Designing a minibinder against a PD(D/E)XK endonuclease domain-containing protein

How does a small helical protein grip a surface that is partly oily and partly charged? The target, a PD(D/E)XK endonuclease domain-containing protein, presents a helix rich in aromatic and aliphatic side chains, bordered by loops and charged groups. A binder has to cover nonpolar surface without stranding polar atoms away from water.

The target sequence is: MKTDNQITGNIGLYYTCFKLSCMGWNVMPTARNARGVDIIAYNQDGSRFIGVQVKALSKRNPVPLGTSIDKVMGDFWVIVNNVPSEPKAFILLPEEIRERAHRGEKDERVSYWLQPNSYDTDAFREAWHRIGRGNEGTNKARKRDAAKSRRAR

The starting binder has 80 residues, arranged in three helices: SEEDKKYKKGEDKMEKMLSKEHDQDLEGRRKILETLKKLVKKDLAKAKKDGKMPPFEKKFNKRFLKMLKKMKKEVDEAEN

In silico complex, binder last:
Amino acid sequence: MKTDNQITGNIGLYYTCFKLSCMGWNVMPTARNARGVDIIAYNQDGSRFIGVQVKALSKRNPVPLGTSIDKVMGDFWVIVNNVPSEPKAFILLPEEIRERAHRGEKDERVSYWLQPNSYDTDAFREAWHRIGRGNEGTNKARKRDAAKSRRAR
Amino acid sequence: SEEDKKYKKGEDKMEKMLSKEHDQDLEGRRKILETLKKLVKKDLAKAKKDGKMPPFEKKFNKRFLKMLKKMKKEVDEAEN
């Protein structure tokens, strides 16, 4: 029997893969030890690859980032909270996560967290458009992604 | 057509991923399938209200939901 945490994580992963596939991306779930991302996706002509990290939470909880925010990697982060009861997705960039990270200290140990108020905002909520579509041309998709990243701030 | 090939490729990949969860106990698999069904239905309901979901995405959503329902039924039958 899988634990509730494993089930929660799998739901987040599979839903994100579904959304990316729906948006025209070819998705390749990864072994998590390869590049620190859960999904590699590439566009239809294979000219662009993106790395997507997925974090799934059972409640409206802080996202653990570990002991170093420099390890926040990938091109997009998808946070899915309130799994499985009322899942909601939030799409952020690694730089937005690093900017918004909260440094905590307990028993002289440092940890970083992304607090709910930092990710649960209108700018990020269900903002799948920020990732772009995998069925668009390379130059057009690249320009759109850059513009959306700036406007999302 | 190119869209049909994209549907099949995406659908096959998702089916393969979900079938790997077949090695899990039936309760865990049922919870995953029920939650994914809820999410896909929510997306379809939003698309009906907005009217802006591209035809490719709408068709992919509907086919994926049908696949989830079939897998859920198989899990329910295996428990009996």
């Amino acid at each position: 029997m899988k634990t509730d945490n494993q089930i929660t994580g799998n739901i987040g992963l599979y839903y994100t893969c579904f959304k990316l596939s729906c948006m025209g991306w070819n998705v390749m779930p990864t072994a998590r030890n390869a590049r620190g991302v859960d999904i590699i996706a590439y566009n239809q002509d294979g000219s662009r690859f993106i790395g997507v990290q997925v974090k799934a939470l059972s409640k409206r909880n802080p996202v653990p980032l570990g002991t170093s925010i420099d390890k926040v990697m990938g091109d997009f982060w998808v946070i899915v909270n309130n799994v499985p009861s009322e899942p909601k997705a939030f799409i952020l960039l690694p730089e937005e996560i690093r900017e918004r990270a909260h440094r905590g200290e307990k028993d002289e140990r440092v940890s970083y967290w992304l607090q709910p108020n930092s990710y649960d905002t209108d700018a990020f909520r269900e903002a799948w458009h920020r990732i772009g579509r995998g069925n668009e041309g390379t130059n057009k998709a690249r320009k759109r992604d850059a513009a959306k990243s700036r406007r999302a701030r | 057509s190119e869209e049909d090939k994209k549907y099949k490729k995406g659908e096959d990949k998702m089916e393969k991923m979900l079938s790997k969860e077949h090695d899990q106990d039936l309760e865990g698999r049922r919870k995953i399938l029920e939650t994914l069904k809820k999410l896909v239905k929510k997306d379809l309901a939003k698309a009906k209200k907005d009217g802006k979901m591209p035809p490719f995405e709408k068709k992919f959503n509907k086919r994926f939901l049908k696949m989830l329902k079939k897998m859920k039924k198989e899990v329910d039958e295996a428990e009996n």

Every structure and every judgment of binding here comes from computation, with no experiment behind it. Each variant is compared with the parent, the best design up to that point, and all mutations are in the binder.

What does G10I do in the binder's first helix? Predicted affinity rises sharply. The glycine has no lasting contact with the target, whereas isoleucine reaches target S21 and rests against it. The gain probably reflects newly covered surface, and replacing a flexible glycine may also steady the helix. This variant becomes the parent.

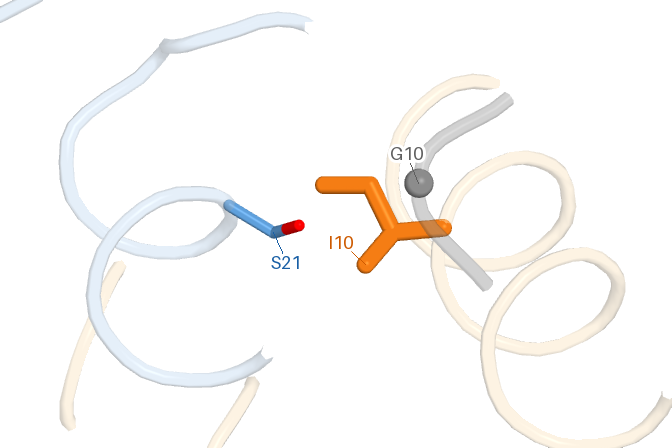
G10I beside target S21, with the old residue in gray, the new one in orange and the target in blue. Only one of the repeated predictions is pictured each time, with dashes for its possible hydrogen bonds; the text goes by what most predictions agree on, which may be fewer bonds.

How does E57G fare in the third helix? It is predicted to be strongly deleterious. The glutamate lies against target C22 and forms a salt bridge with target R133, and with glycine the binder can no longer be placed reliably. That leaves no new contacts to inspect, but losing a charge pair while loosening the helix is a plausible cause. The parent keeps E57.

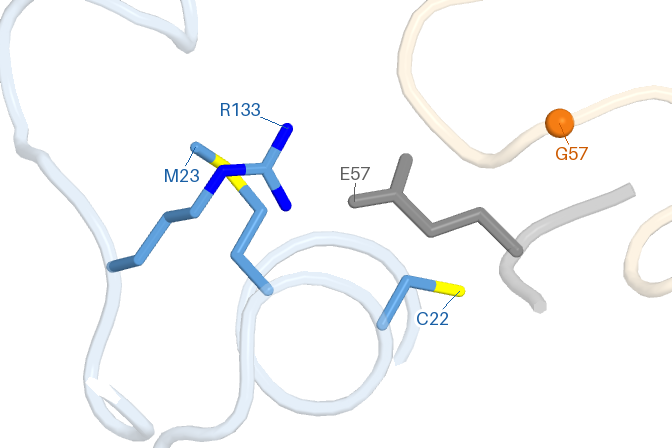
E57G, shown with target C22, M23 and R133.

What about I32L, which exchanges one isomer for another in the second helix? This variant is a far poorer predicted binder. Isoleucine fits against target I7, I11 and Y14, while leucine keeps I11 and Y14 but meets N10 in place of I7. The side chains are equal in size and both nonpolar, so shape is the likely issue: leucine branches one carbon farther from the backbone. I32 stays.

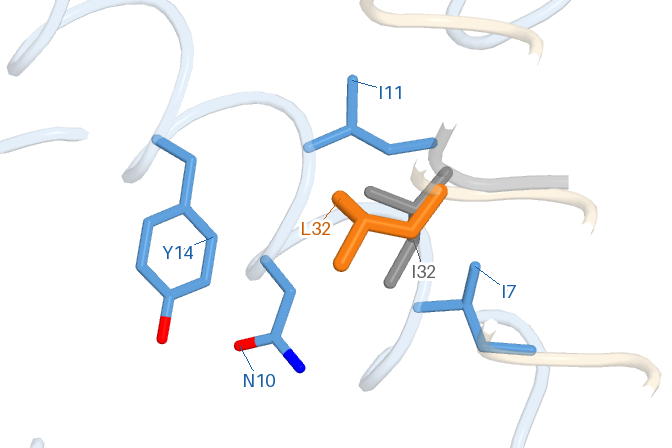
I32L among target I7, N10, I11 and Y14.

Does it matter which base the second helix carries, as in K42R? The predicted effect is positive. Lysine donates a hydrogen bond to the backbone of target P87. Arginine preserves it, adds a hydrogen bond to target Y15 and forms a salt bridge with target E126, presumably because its broad guanidinium group can serve several partners at once. Elsewhere, binder M14 gains contact with target Y14, and binder D43 no longer sits close to the like charge of target E126. K42R is carried forward.

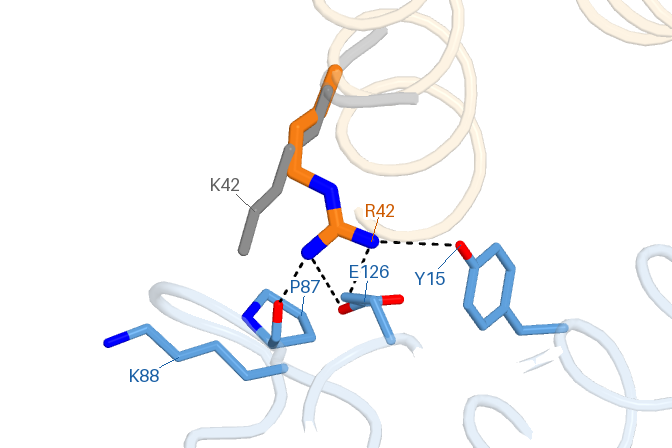
K42R with target Y15, P87, K88 and E126.

One turn back along that helix, what comes of K38L? It is predicted to be neutral. The lysine's hydrogen bonds to the backbone of target P84 and S85 give way to leucine packing against target P87, and binder D43 again approaches target E126. The new nonpolar contact may offset these changes, or the hydrogen bonds may be worth little in competition with water. The parent is unchanged.

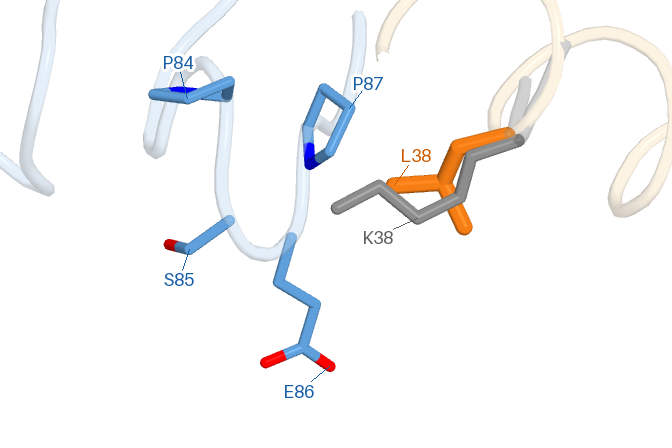
K38L alongside target P84, S85, E86 and P87.

And T35I, also in the second helix? Predicted affinity falls steeply. Threonine touches target I11 and P84, but isoleucine retains only I11. Binder K38 also loses its hydrogen bonds to the target loop, although binder D43 gains packing against target Y15. Since K38L gives up those same bonds without penalty, the likelier explanation is that the bulkier isoleucine fits badly beside the loop. T35 is retained.

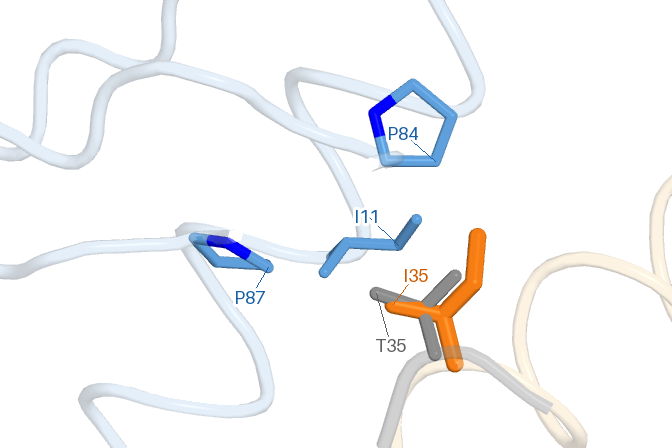
T35I near target I11, P84 and P87.

What happens when R42L replaces the arginine with leucine? The mutation is predicted to be very harmful. The hydrogen bonds to target Y15 and the P87 backbone disappear, as does the salt bridge to target E126, and leucine merely grazes P87. The binder shifts on the target, and its M14 parts from target Y14. Taken with the lysine result, this suggests that the position rewards reach, positive charge and hydrogen bond donors. The parent keeps R42.

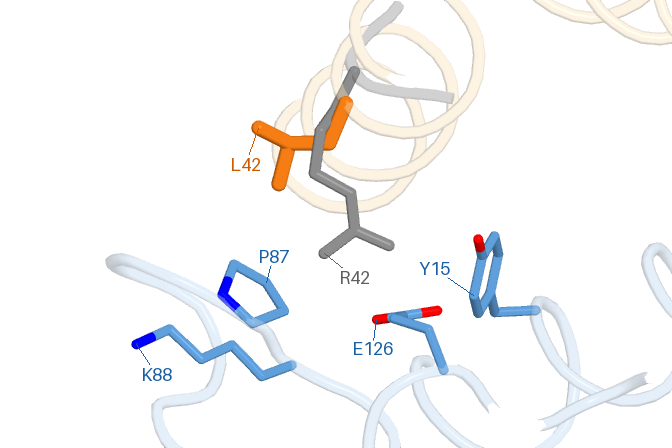
R42L with target Y15, P87, K88 and E126.

Next door, what is the effect of D43I? The predicted effect is strongly negative. Aspartate forms a hydrogen bond with target Y15 and pairs with the positive charge of target K19. Isoleucine can do neither, and the variant yields no trustworthy arrangement of the complex. These polar links may help to fix the binder's position, and D43 stays.

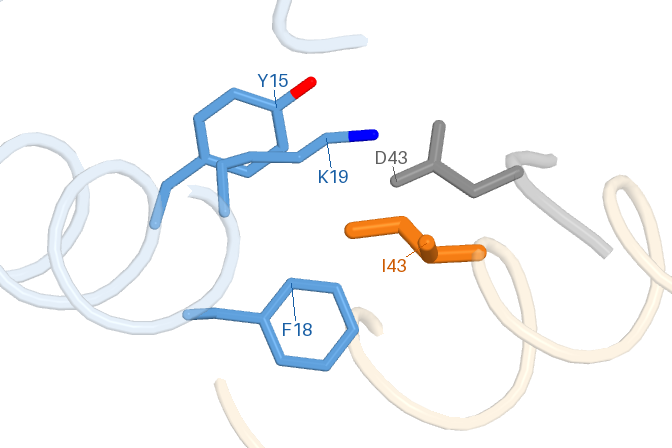
D43I, shown with target Y15, F18 and K19.

In the third helix, how does F60L compare? It gives a better predicted binder. Phenylalanine in the parent and leucine in the variant both lie against target F18 and C22, so the contacts do not explain the gain. Perhaps the smaller, more flexible side chain settles more easily beside the target's ring. F60L joins G10I and K42R in the parent.

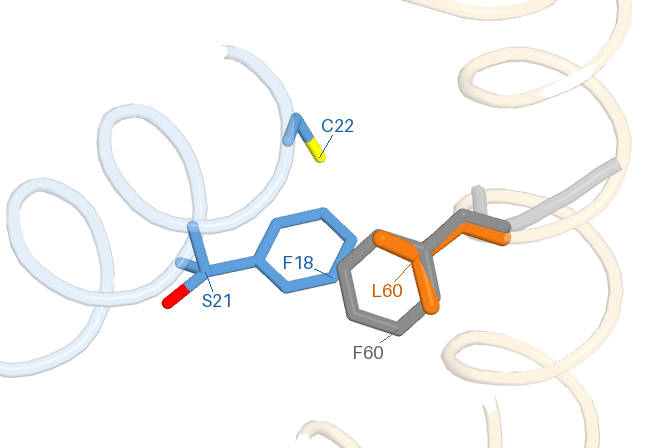
F60L next to target F18, S21 and C22.

What does an arginine do when L39R places it in the second helix? It is predicted to be highly deleterious. Leucine packs against target Y15 and P87. Arginine still touches Y15, forms hydrogen bonds to it and to the P87 backbone, and pairs with target E126, but it also brings positive charge close to target K19. Binder T35 gains contact with target P87, while binder M14 loses target Y14 and binder K38 loses its bonds to the loop. Repulsion and the cost of burying a charge probably outweigh the new bonds, whose partners binder R42 already serves. L39 remains.

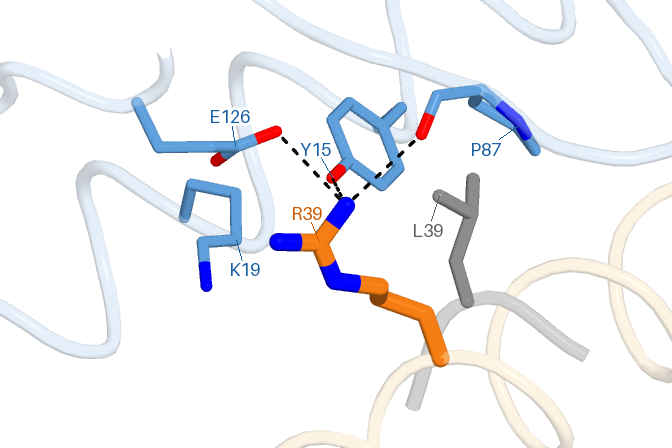
L39R among target Y15, K19, P87 and E126.

Returning to binder position 32, what about I32V? This mutation is predicted to be harmless, though it brings no gain and is not adopted. Valine holds on to target I11 and Y14 and lets go of I7. Leucine also loses I7, so that loss alone cannot account for its penalty. Valine and isoleucine both branch at the beta carbon, which appears to be the shape this spot prefers.

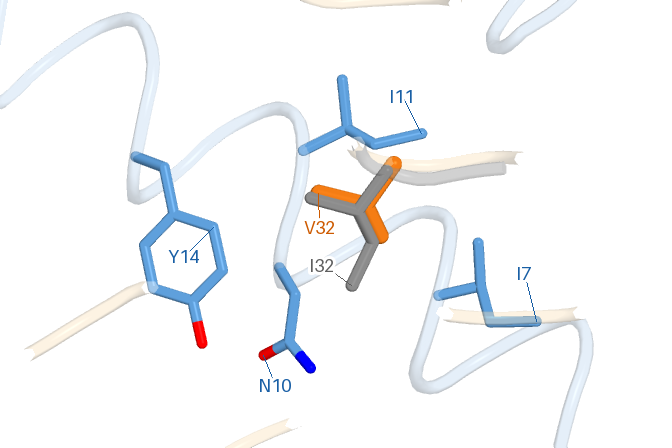
I32V with target I7, N10, I11 and Y14.

What does H22E do in the loop after the first helix? Predicted affinity is essentially unchanged. Histidine has no persistent partner on the target, and glutamate only brushes target K2. Opposite charges that meet so loosely, probably surrounded by water, would be expected to contribute little. The parent keeps H22.

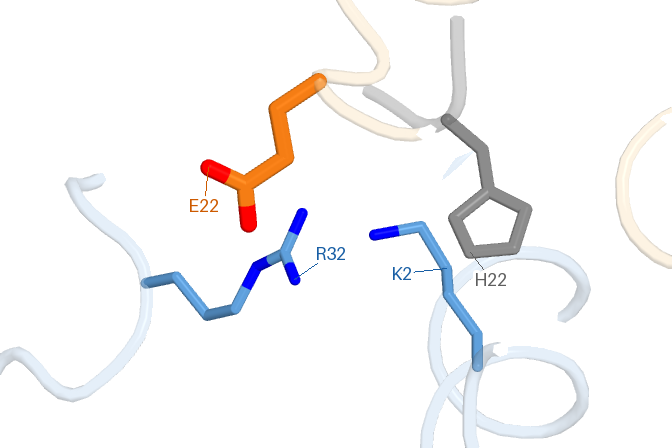
H22E near target K2 and R32, with the old binder laid onto the new pose.

How does the first helix respond to L18I? The predicted effect is neutral. Either side chain rests against target Y14, and a new backbone hydrogen bond between binder M17 and that tyrosine brings no evident benefit. This position seems less particular about branching than binder position 32. L18 is kept.

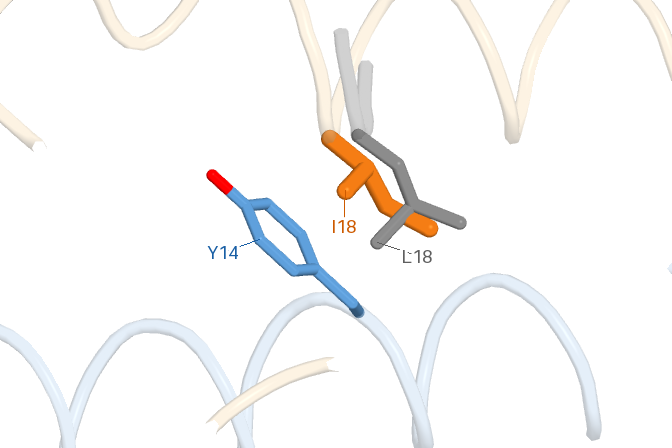
L18I beside target Y14.

What follows from reversing a charge in that helix with E21K? The variant is neither a better nor a poorer predicted binder. In the parent, glutamate leans on target Y14, whereas lysine finds no stable contact, and binder I32 slips away from target I7. Neither lost contact seems to count for much, in agreement with I32V. The parent stands.

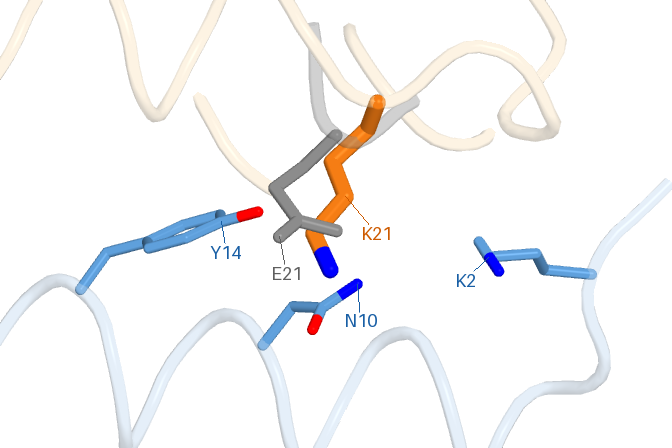
E21K with target K2, N10 and Y14.

And if L18P puts proline into the first helix? Predicted affinity falls a long way. Proline loses the leucine's hold on target Y14, and the effects spread: binder I10 leaves target S21, binder E21 leaves target Y14, and binder L60 leaves target F18. Proline lacks the amide hydrogen that a helix needs, so a distorted backbone could explain losses this far apart. The mutation is discarded.

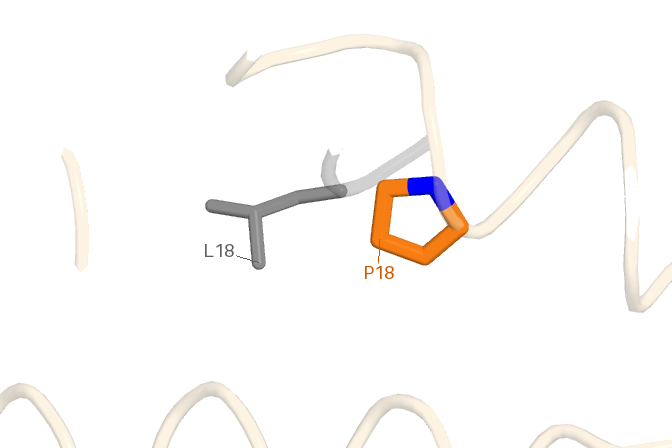
L18P, with the old binder laid onto the new pose and no target residue close enough to draw.

What does shortening an acid with E21D achieve? It is predicted to be neutral. The glutamate's packing against target Y14 dwindles to a glancing approach to target N10 and Y14. With glutamate, aspartate and lysine faring alike, neither charge nor length seems decisive here, and the parent retains E21.

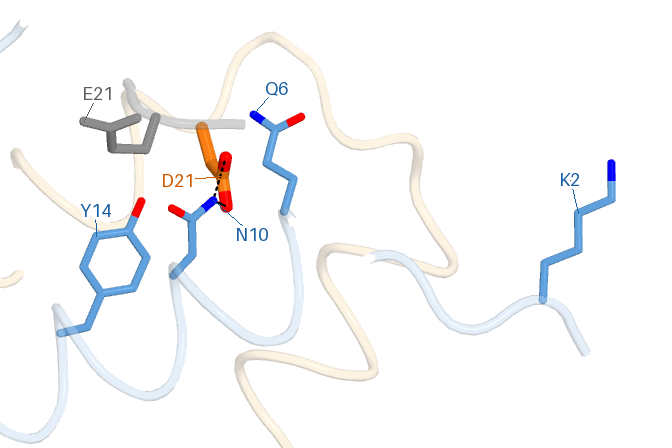
E21D near target K2, Q6, N10 and Y14.

How does K31R turn out, early in the second helix? Predicted affinity holds about level. Both side chains form a salt bridge with target D4 and lie along target I7, though arginine gives up the contact with target P84. Unlike the arginine at binder position 42, this one finds no additional partner, which may be why it offers no advantage. K31 stays.

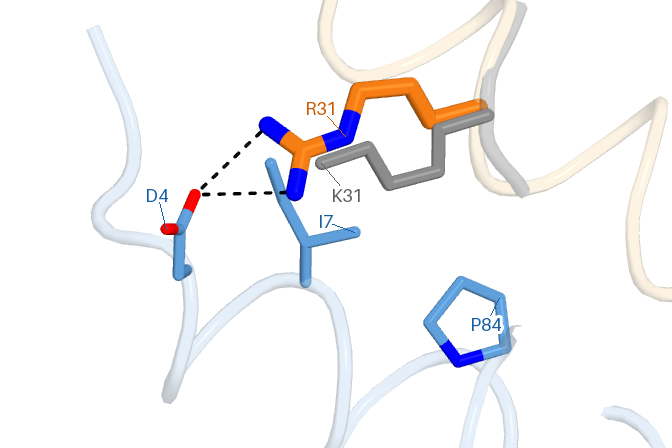
K31R with target D4, I7 and P84.

The best design overall is G10I/K42R/F60L, a far better predicted binder than the starting design. Its sequence is: SEEDKKYKKIEDKMEKMLSKEHDQDLEGRRKILETLKKLVKRDLAKAKKDGKMPPFEKKLNKRFLKMLKKMKKEVDEAEN

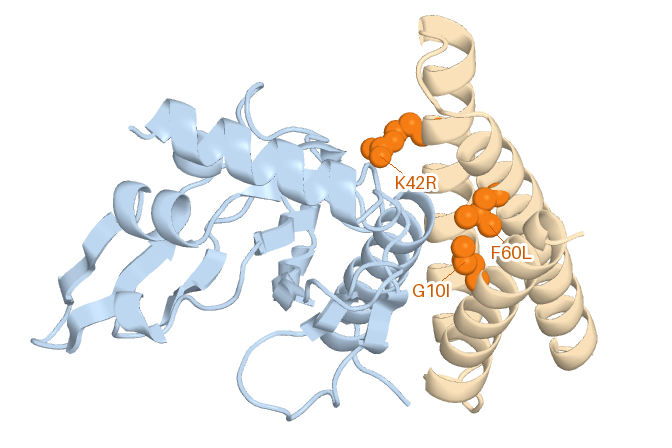
The whole final complex, with the target in pale blue, the binder in pale orange and the side chains changed by G10I/K42R/F60L as orange spheres.

So what does this target want from a binder? The predictions favor a nonpolar face of the right shape over target I11, Y14, Y15, F18, S21 and C22. On the binder, that means isoleucine at position 10, leucine or isoleucine at 18, beta-branched isoleucine or valine at 32, a compact threonine at 35, and leucine at 39 and 60. Binder M14, M17, L36 and F64 complete this face in the model, although no variant tests them.

Around that face, the predictions favor charges matched to specific partners: arginine at binder position 42 for target Y15, P87 and E126, aspartate at 43 for target Y15 and K19, and glutamate at 57 for target R133. Binder positions 21, 22, 31 and 38 tolerate the substitutions tried. The predictions weigh against glycine or proline at the helical positions tested, leucine at 32, extra bulk at 35, a positive charge at 39, and nonpolar replacements at 42 or 43.